The starting design is an antibody Fv directed at a predicted acetyltransferase from Clostridiaceae, and the modelling cannot say with confidence how it sits on that target. Nothing here is measured in an experiment: structures and effects on binding alike are computed.

Target sequence: MLRLLKPDETMMEEILRYNDAWKERGLNLVPHAAKLGSLSFGDWLKNTRDLETVAEEPFVTQEVWFLFSGDTIVGACTLRHSLNAYLLAVGGQIGYGVHPEERKNGYATYMLEKTLRYAKLKGLKKILVTCTVGNTASEKTIEKCGGIFENIMEDGENRVARYWFHLQ

Starting design: VH: QITLKESGPTLVKPTQTLTLTCTFSGFPFNDPFIIMSWIRQPPGKALEWLASILADGSEKNNPSLKSRLTVTKDTSKNQVVLTMTNMDPVDTATYYCARLNLEGRDDGGFHVWGQGTLVTVSS VL: DIQMTQSPSSLSTSVGDRVTITCRASQGISNLLAWYQQKPGKAPKLLIYAASKLNSGVASRFSGSGSGTDFTFTISSLQPEDVATYFCQQEYDFPWTFGQGTKLEIK

In silico complex, binder last:
């Protein structure tokens, strides 16, 4: 049974294990908001909760969820509630990533669909989602969920494809 | 098992404020994909969605009644509370609490309803 | 607001007959449509969600189809306990809205 859950104190060991799974494979955790980095779990959780309602420039408010399959985290996603200049150009509003060992189980599509539906319920009218040009899996996921291609932007050495979802 | 029960006055005079409480059990209202709603039905008429509230306290109200409606929650008491100001005889209806769940692969539809409470607005 | 128009407003037919009720949305709502049964003095009961998915515990004689603006609810073989009013409801955009209902009777 799949559940998207906000992080809480009871999830410390699973969230640490999820972070370690990416680190052990030399991968940079996506979305960045789910990465602890050098923070303790307690500090990361406090910062994550605070950012749900208050953000200092250049940040925007956001929410983070972990996708549970039973008791195991298989992915994570974020929703940013607005767009600053960077996010409008290349960052986008929804980020998601699947556990390195759990790919090709439809979890990316599940997280994107649920997050879009949640955003609509919260009153957001449109959502920008971006992916690196050539990331075929992500491009297919976005298009399957109804993303409408707009253009390509440069982000340093990377090219970023920009897609809009109109939630009305 | 999930249950919802509406409570509050059954008779209200015109211009008074109605307060209805939905007491729920069988789930913690902290899941962002659970939506609690108030829906009413005047006798013999169609259902009308009034308002919804999410676990974070954000609410959506029917625009035709927006200035009259407030929905709040009290998670310590497992309650969602509807407040509706300036009641009028046309607001006579059965008021329902209902739960929608977007979590999992089964999403959409109000799967769980309270039994409803009839509120009559009369002098 | 998205208006939901049901047809017919009432229907009287015989046990064992196939019953068809339609619901039309004033704009596209994808598959975000539910069907409810309501008996006098009772809360609505969800039968179908996402236009075609049967709710748990609902008899298999009930079905739904459609997408976009035009939706159909079917009872394959009418039973006496199916006497009720049936409503469609869209969950695509706020305010969420219901059809006016179809009153089903047995002649």

Binder residues carry H: for the heavy chain or L: for the light chain, and target residues have no prefix. Numbering is sequential along each chain.

## Trial 1: L:W96F

If we make L:W96F in CDR-L3, do we lose predicted affinity? Yes, it falls. Phenylalanine keeps the position aromatic but offers less surface than tryptophan. Neither version has a reliable placement, so contacts cannot explain the loss. The starting design remains the running best.

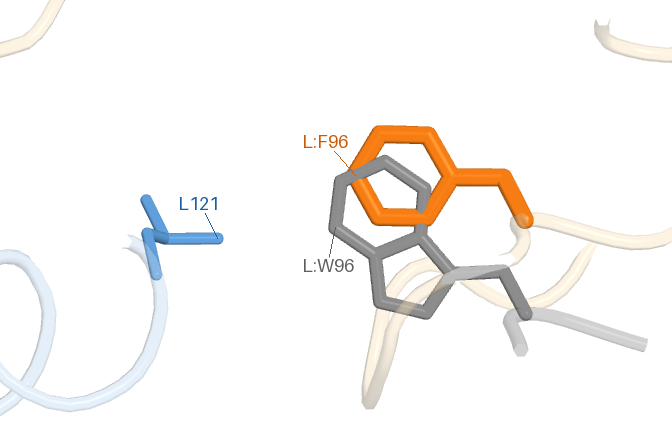
L:W96F is shown with target L121, the old side chain in gray, the new one in orange and the target in blue. Dashes in these pictures mark polar contacts in a single prediction; the discussion ignores those that don't recur across predictions.

## Trial 2: H:F33E, H:L54W, H:S58W

If H:F33E in CDR-H1 went into the binder with H:L54W and H:S58W in CDR-H2, would the modelled complex be more or less stable? Less stable, and the set is dropped. An aromatic ring gives way to an acid while two bulky rings arrive nearby. With the placement still uncertain, the cause stays open.

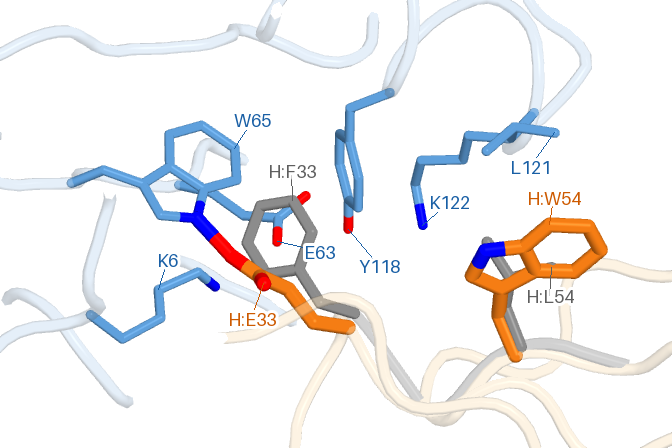
H:F33E and H:L54W are shown with target W65, Y118, L121 and K122, the old binder laid onto the new pose.

## Trial 3: H:D31I, H:F33Y, H:D56E

What's the verdict on H:D31I and H:F33Y in CDR-H1 with H:D56E in CDR-H2? Unfavorable: weaker predicted binding. These substitutions remove a charge, add a hydroxyl and lengthen an acid, respectively, but yield no dependable contacts to interpret. None is kept.

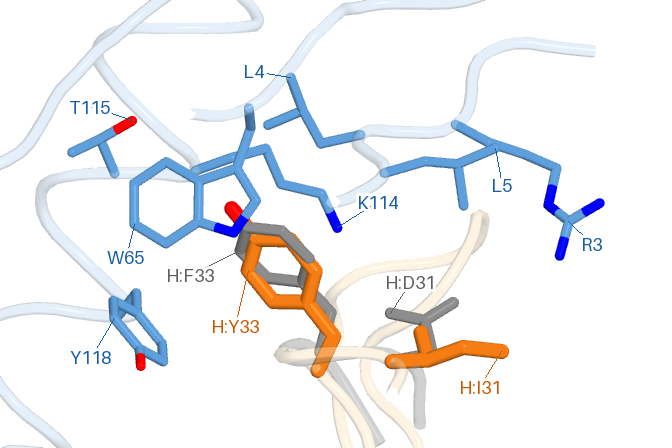
H:F33Y and H:D31I appear with target L4, W65, K114 and Y118.

## Trial 4: H:E103D, L:Y92F

What's the predicted effect of H:E103D in CDR-H3 and L:Y92F in CDR-L3 on binding? Positive. The binder now takes up a well-defined position. H:D103 rests against target R3 and hydrogen-bonds to Y110 and the backbone of L4, while L:F92 lies against Q168 and bonds to K120 through its own backbone.

The shorter acid plausibly holds its carboxylate at a suitable distance from those hydrogen-bond donors, though this trial cannot divide the credit. Both substitutions enter the running best.

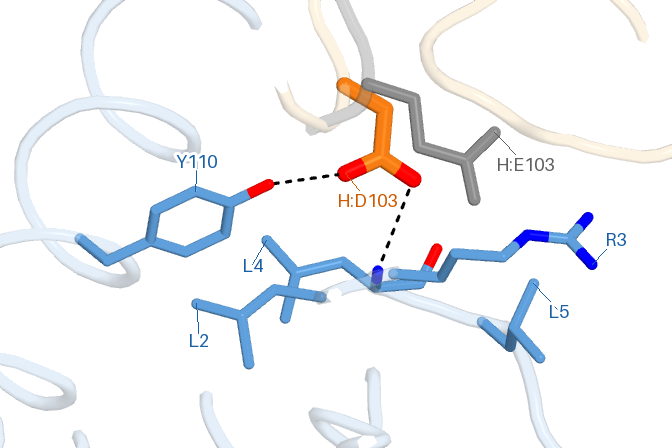
H:E103D is shown with target R3, L4 and Y110.

## Trial 5: H:S58E, H:L102Y, H:D107W

If we make H:S58E in CDR-H2 with H:L102Y and H:D107W in CDR-H3, do we lose affinity? Yes, predicted affinity falls sharply. In the running best, H:S58 hydrogen-bonds to K122, H:L102 lies against R117 and L121 with its backbone bonded to K114, and H:D107 forms salt bridges with K114 and R117.

The variant loses its defined placement and is discarded. Taking an acid away from this positively charged helix is a likely cost, as is crowding by the larger rings, but neither is tested alone.

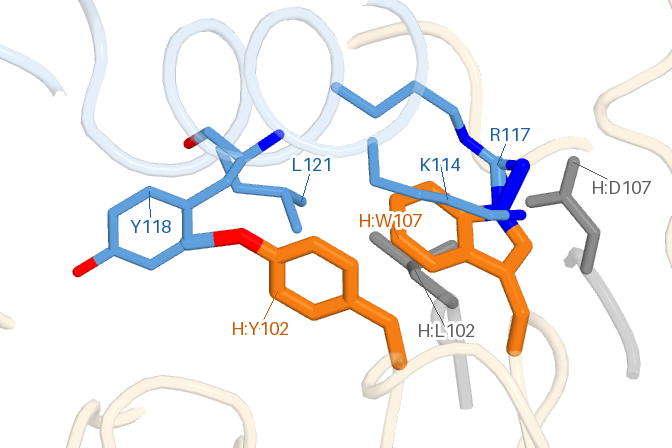
H:L102Y and H:D107W appear with target K114, R117, Y118 and L121.

## Trial 6: H:F33R, H:D103F, L:F92Y

With H:F33R, H:D103F and L:F92Y, would the complex be more or less stable? Far less stable, by prediction, so the running best stands. Beforehand, H:F33 nestles among L4, W65, K114 and Y118, H:D103 bonds to L4 and Y110, and L:F92 meets K120 and Q168. Afterwards, no placement is trustworthy.

Arginine brings positive charge to a largely nonpolar patch beside a lysine, and a phenyl ring cannot reproduce aspartate's hydrogen bonds. Either could contribute.

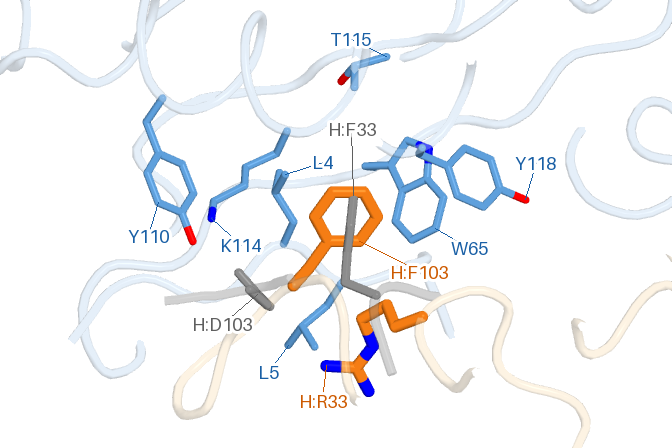
H:D103F and H:F33R are shown with target L4, W65, Y110, K114 and Y118.

## Trial 7: H:N30D, H:D103G, L:L32Y

What's the verdict on H:N30D in CDR-H1, H:D103G in CDR-H3 and L:L32Y in CDR-L1? Favorable: much stronger predicted binding. Where L:L32 only grazes R117, L:Y32 packs against it, a pairing that suits arginine's flat charged group. H:D30 brushes K6, whereas H:N30 has no lasting partner. H:G103 gives up the aspartate's contacts and bonds to R117 through its backbone.

Nearby, H:L54 gains contact with L121, H:L102 shifts from L121 to Y118, and H:G104 loses its backbone bond to Y110. All three substitutions are carried forward, although a joint gain does not mean that each helps.

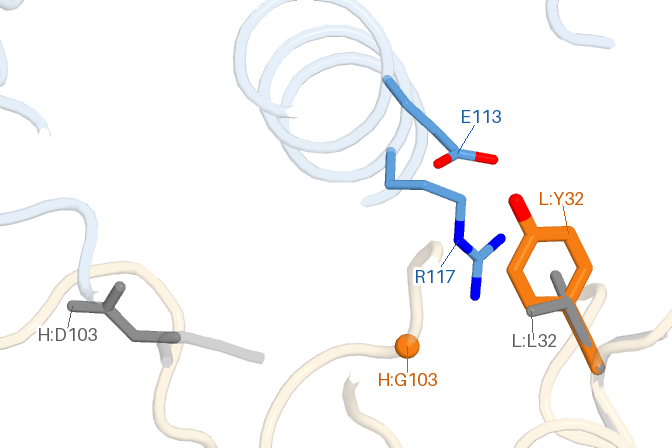
H:D103G and L:L32Y appear with target E113 and R117, the old binder laid onto the new pose.

## Trial 8: H:L54P

What's the predicted effect of H:L54P on binding? Strongly negative. H:L54 rests on target L121, and with proline there the whole placement becomes uncertain. Proline has less nonpolar reach and restricts the backbone, so it may both remove that contact and distort CDR-H2. It is not kept.

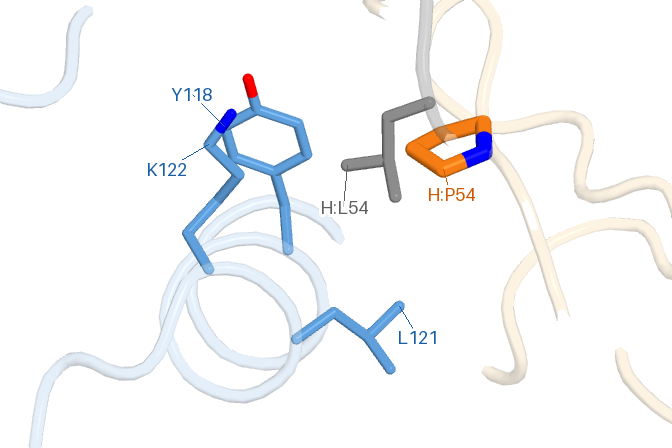
H:L54P is shown with target Y118, L121 and K122.

## Trial 9: H:F33W

Does H:F33W cost us affinity? Yes, predicted affinity falls. Tryptophan keeps phenylalanine's contacts with L4, W65, K114 and Y118 and adds a hydrogen bond to the L4 backbone. Elsewhere L:E91 gains a salt bridge to R117, but H:L102 leaves Y118, H:R105 loses its salt bridge to E113, and L:F92 loses its backbone bond to R117.

The larger ring seems to fit only by unsettling other parts of the interface. Phenylalanine stays.

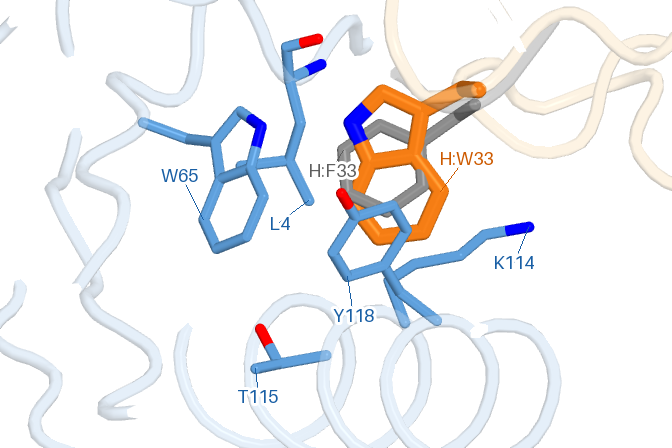
H:F33W appears with target L4, W65, K114 and Y118.

## Trial 10: H:L54F

If H:L54F went into the binder, would the modelled complex be more or less stable? More stable. Leucine reaches only L121, whereas phenylalanine spans Y118, L121 and K122. The broader ring probably covers this end of the helix more fully.

Around it, H:L102 regains L121 and H:G104 regains Y110, while some contacts lapse, including that of H:I35 with L121. H:L54F joins the running best.

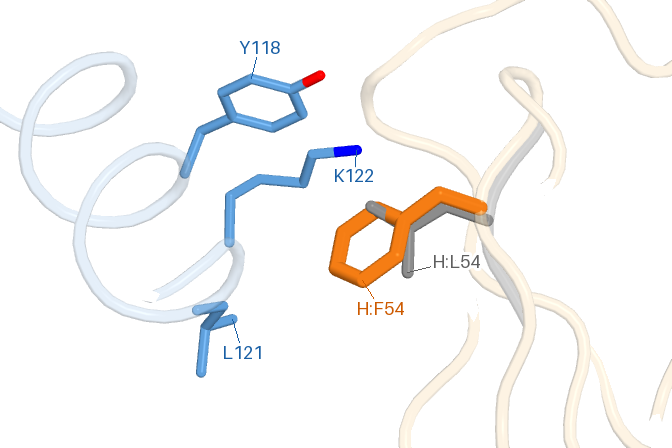
H:L54F is shown with target Y118, L121 and K122.

## Trial 11: H:F33W, L:F94I

What's the verdict on H:F33W combined with L:F94I in CDR-L3? Unfavorable: much weaker predicted binding. H:W33 retains the packing against L4, W65 and Y118, adding K114 and a bond to the L4 backbone. L:F94 sits against L121, which isoleucine scarcely reaches.

Thinner coverage of L121 may compound the cost of tryptophan seen in trial 9, but the background has changed too, so isoleucine's share is uncertain. Neither is kept.

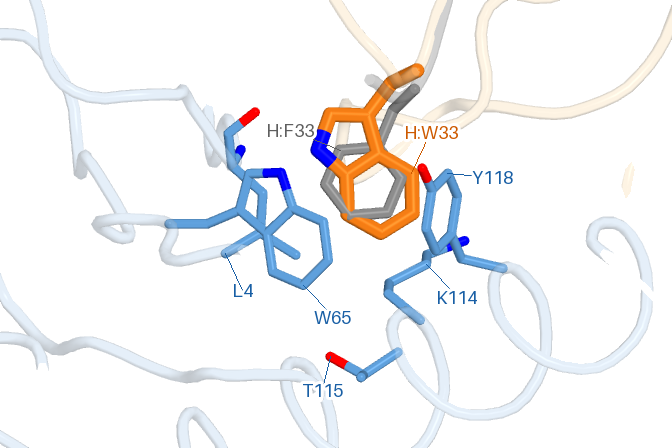
H:F33W is drawn with target L4, W65, K114, T115 and Y118.

## Trial 12: H:F33K

What's the computed effect of H:F33K on binding? Strongly negative. Lysine still lies along W65 and Y118 but loses phenylalanine's contact with L4. Its neighbour H:P32 trades packing against W65 and Y118 for contact with E63 and a backbone bond to Y118, and H:G104 lets go of Y110. A flexible, charged chain appears to fill this patch poorly, and the running best is unchanged.

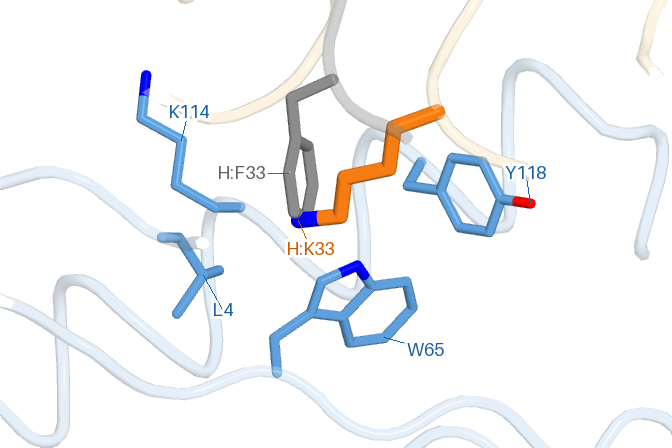
H:F33K appears with target L4, W65, K114 and Y118.

## Trial 13: H:G103D

If we make H:G103D, do we lose predicted affinity? No, we gain a great deal. Glycine only skims Y110 and K114. Aspartate fits against R3 and L4 and restores the hydrogen bonds to Y110 and the L4 backbone, probably tying CDR-H3 to a strand and a helix at once.

The substitution is carried forward. Tested alone, it suggests that trial 7 owes its gain to one or both of the other substitutions, despite the glycine.

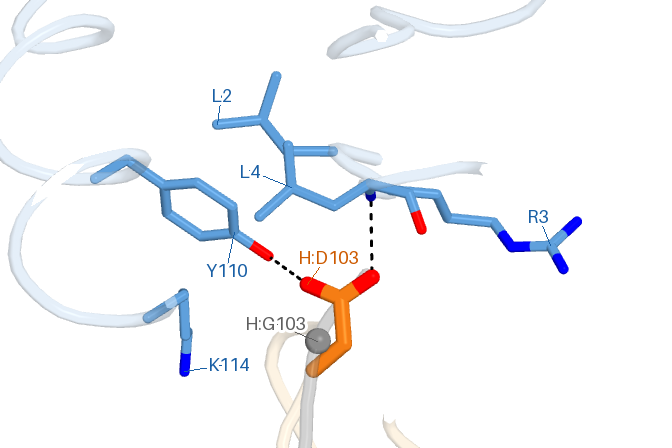
H:G103D is shown with target R3, L4, Y110 and K114.

## Trial 14: L:F92Y

Would L:F92Y make the modelled complex more or less stable? It is about equally stable, so L:F92 stays. Either ring lies against K120, and either backbone bonds to R117, leaving the added hydroxyl with no evident role. This hints that H:E103D is the main contributor in trial 4.

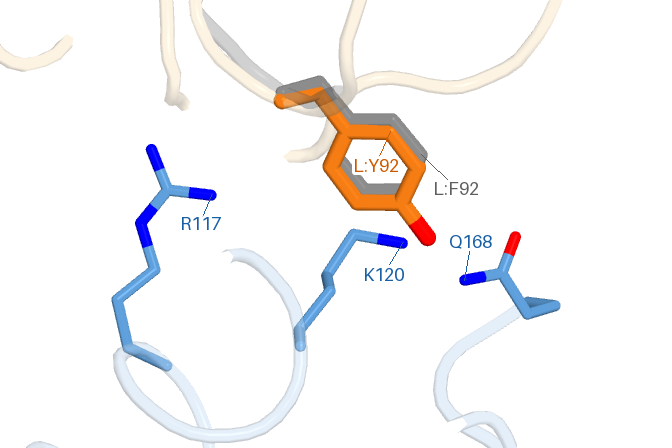
L:F92Y appears with target R117, K120 and Q168.

## Trial 15: H:S58Q, L:E91D

What's the verdict on H:S58Q in CDR-H2 with L:E91D in CDR-L3? Indifferent: no real change in predicted binding. Glutamine keeps serine's hydrogen bond to K122, and also packs against that residue and bonds to its backbone. L:D91 keeps the backbone bond to R117 and adds a salt bridge. H:D107 also engages R117, while L:F92 loses its bond there.

The new polar contacts may only repay the cost of displacing water. Neither substitution is adopted.

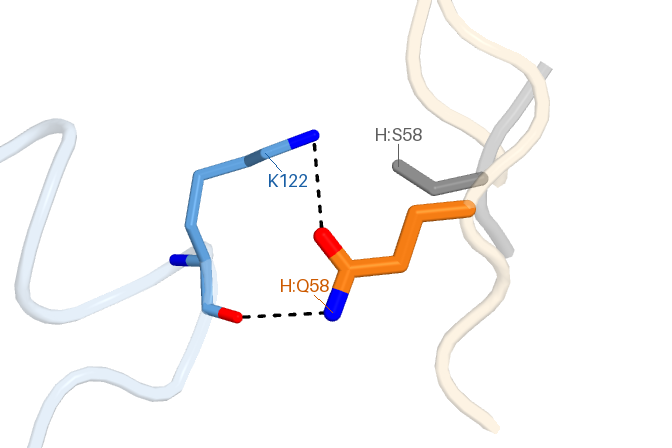
H:S58Q is shown with target K122.

## Trial 16: H:S58Y

What's the predicted effect of H:S58Y on binding? Neutral. In place of serine's hydrogen bond to K122, tyrosine lies against that lysine and bonds to its backbone. H:K60 loses those very contacts, so one binder residue seems simply to take over from another. Serine stays.

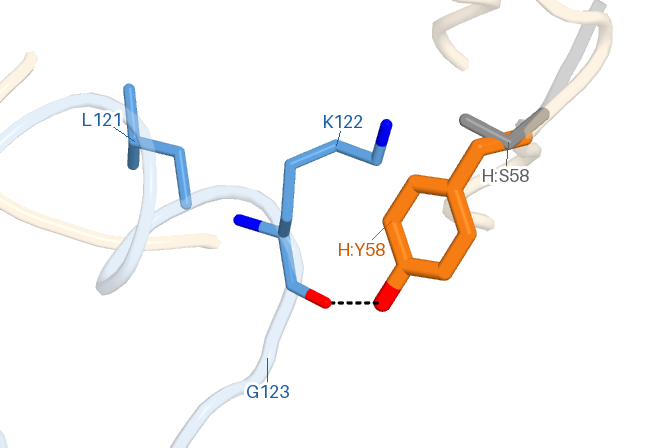
H:S58Y appears with target L121, K122 and G123.

## Which design ranks highest?

The design from trial 13 does, with a confidently modelled interface and far better predicted binding than the start. It carries H:N30D, H:L54F, H:E103D, L:L32Y and L:Y92F.

Final design: VH: QITLKESGPTLVKPTQTLTLTCTFSGFPFDDPFIIMSWIRQPPGKALEWLASIFADGSEKNNPSLKSRLTVTKDTSKNQVVLTMTNMDPVDTATYYCARLNLDGRDDGGFHVWGQGTLVTVSS VL: DIQMTQSPSSLSTSVGDRVTITCRASQGISNYLAWYQQKPGKAPKLLIYAASKLNSGVASRFSGSGSGTDFTFTISSLQPEDVATYFCQQEFDFPWTFGQGTKLEIK

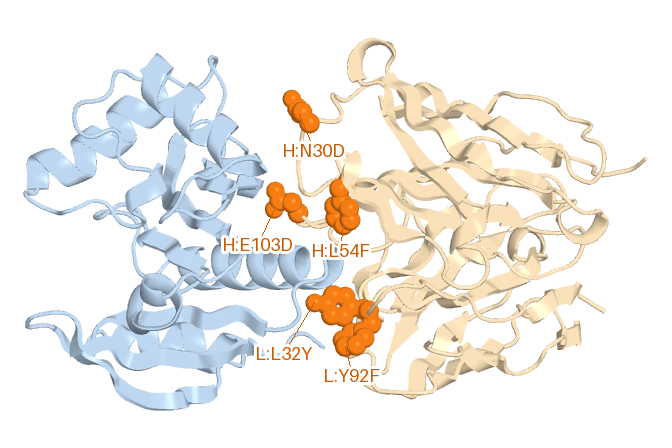
The final complex shows the target in pale blue and the binder in pale orange, with side chains that differ from the start as orange spheres.

## What does this target want from a binder?

The predictions favor a nonpolar centre over target L4, W65, Y118 and L121. Phenylalanine is the best residue tried at both H:33 and H:54, supported by H:P32, H:L102, L:F94 and L:W96. Beside this centre, they favor aspartate at H:103, bonded to Y110 and the L4 backbone.

Along the helix, acids meet the lysines: H:D107 pairs with K114, L:D93 with K120 and H:D56 with K122. L:Y32 covers R117, though its benefit is never isolated. There is latitude at L:92, which takes phenylalanine or tyrosine, and at H:58, which tolerates serine, tyrosine and, alongside L:E91D, glutamine.

The predictions argue against charge or a larger ring at H:33, proline at H:54 and glycine at H:103. Less directly, they discourage shrinking L:F94 or putting bulky rings at H:102 and H:107. An added contact is best judged together with what it displaces elsewhere.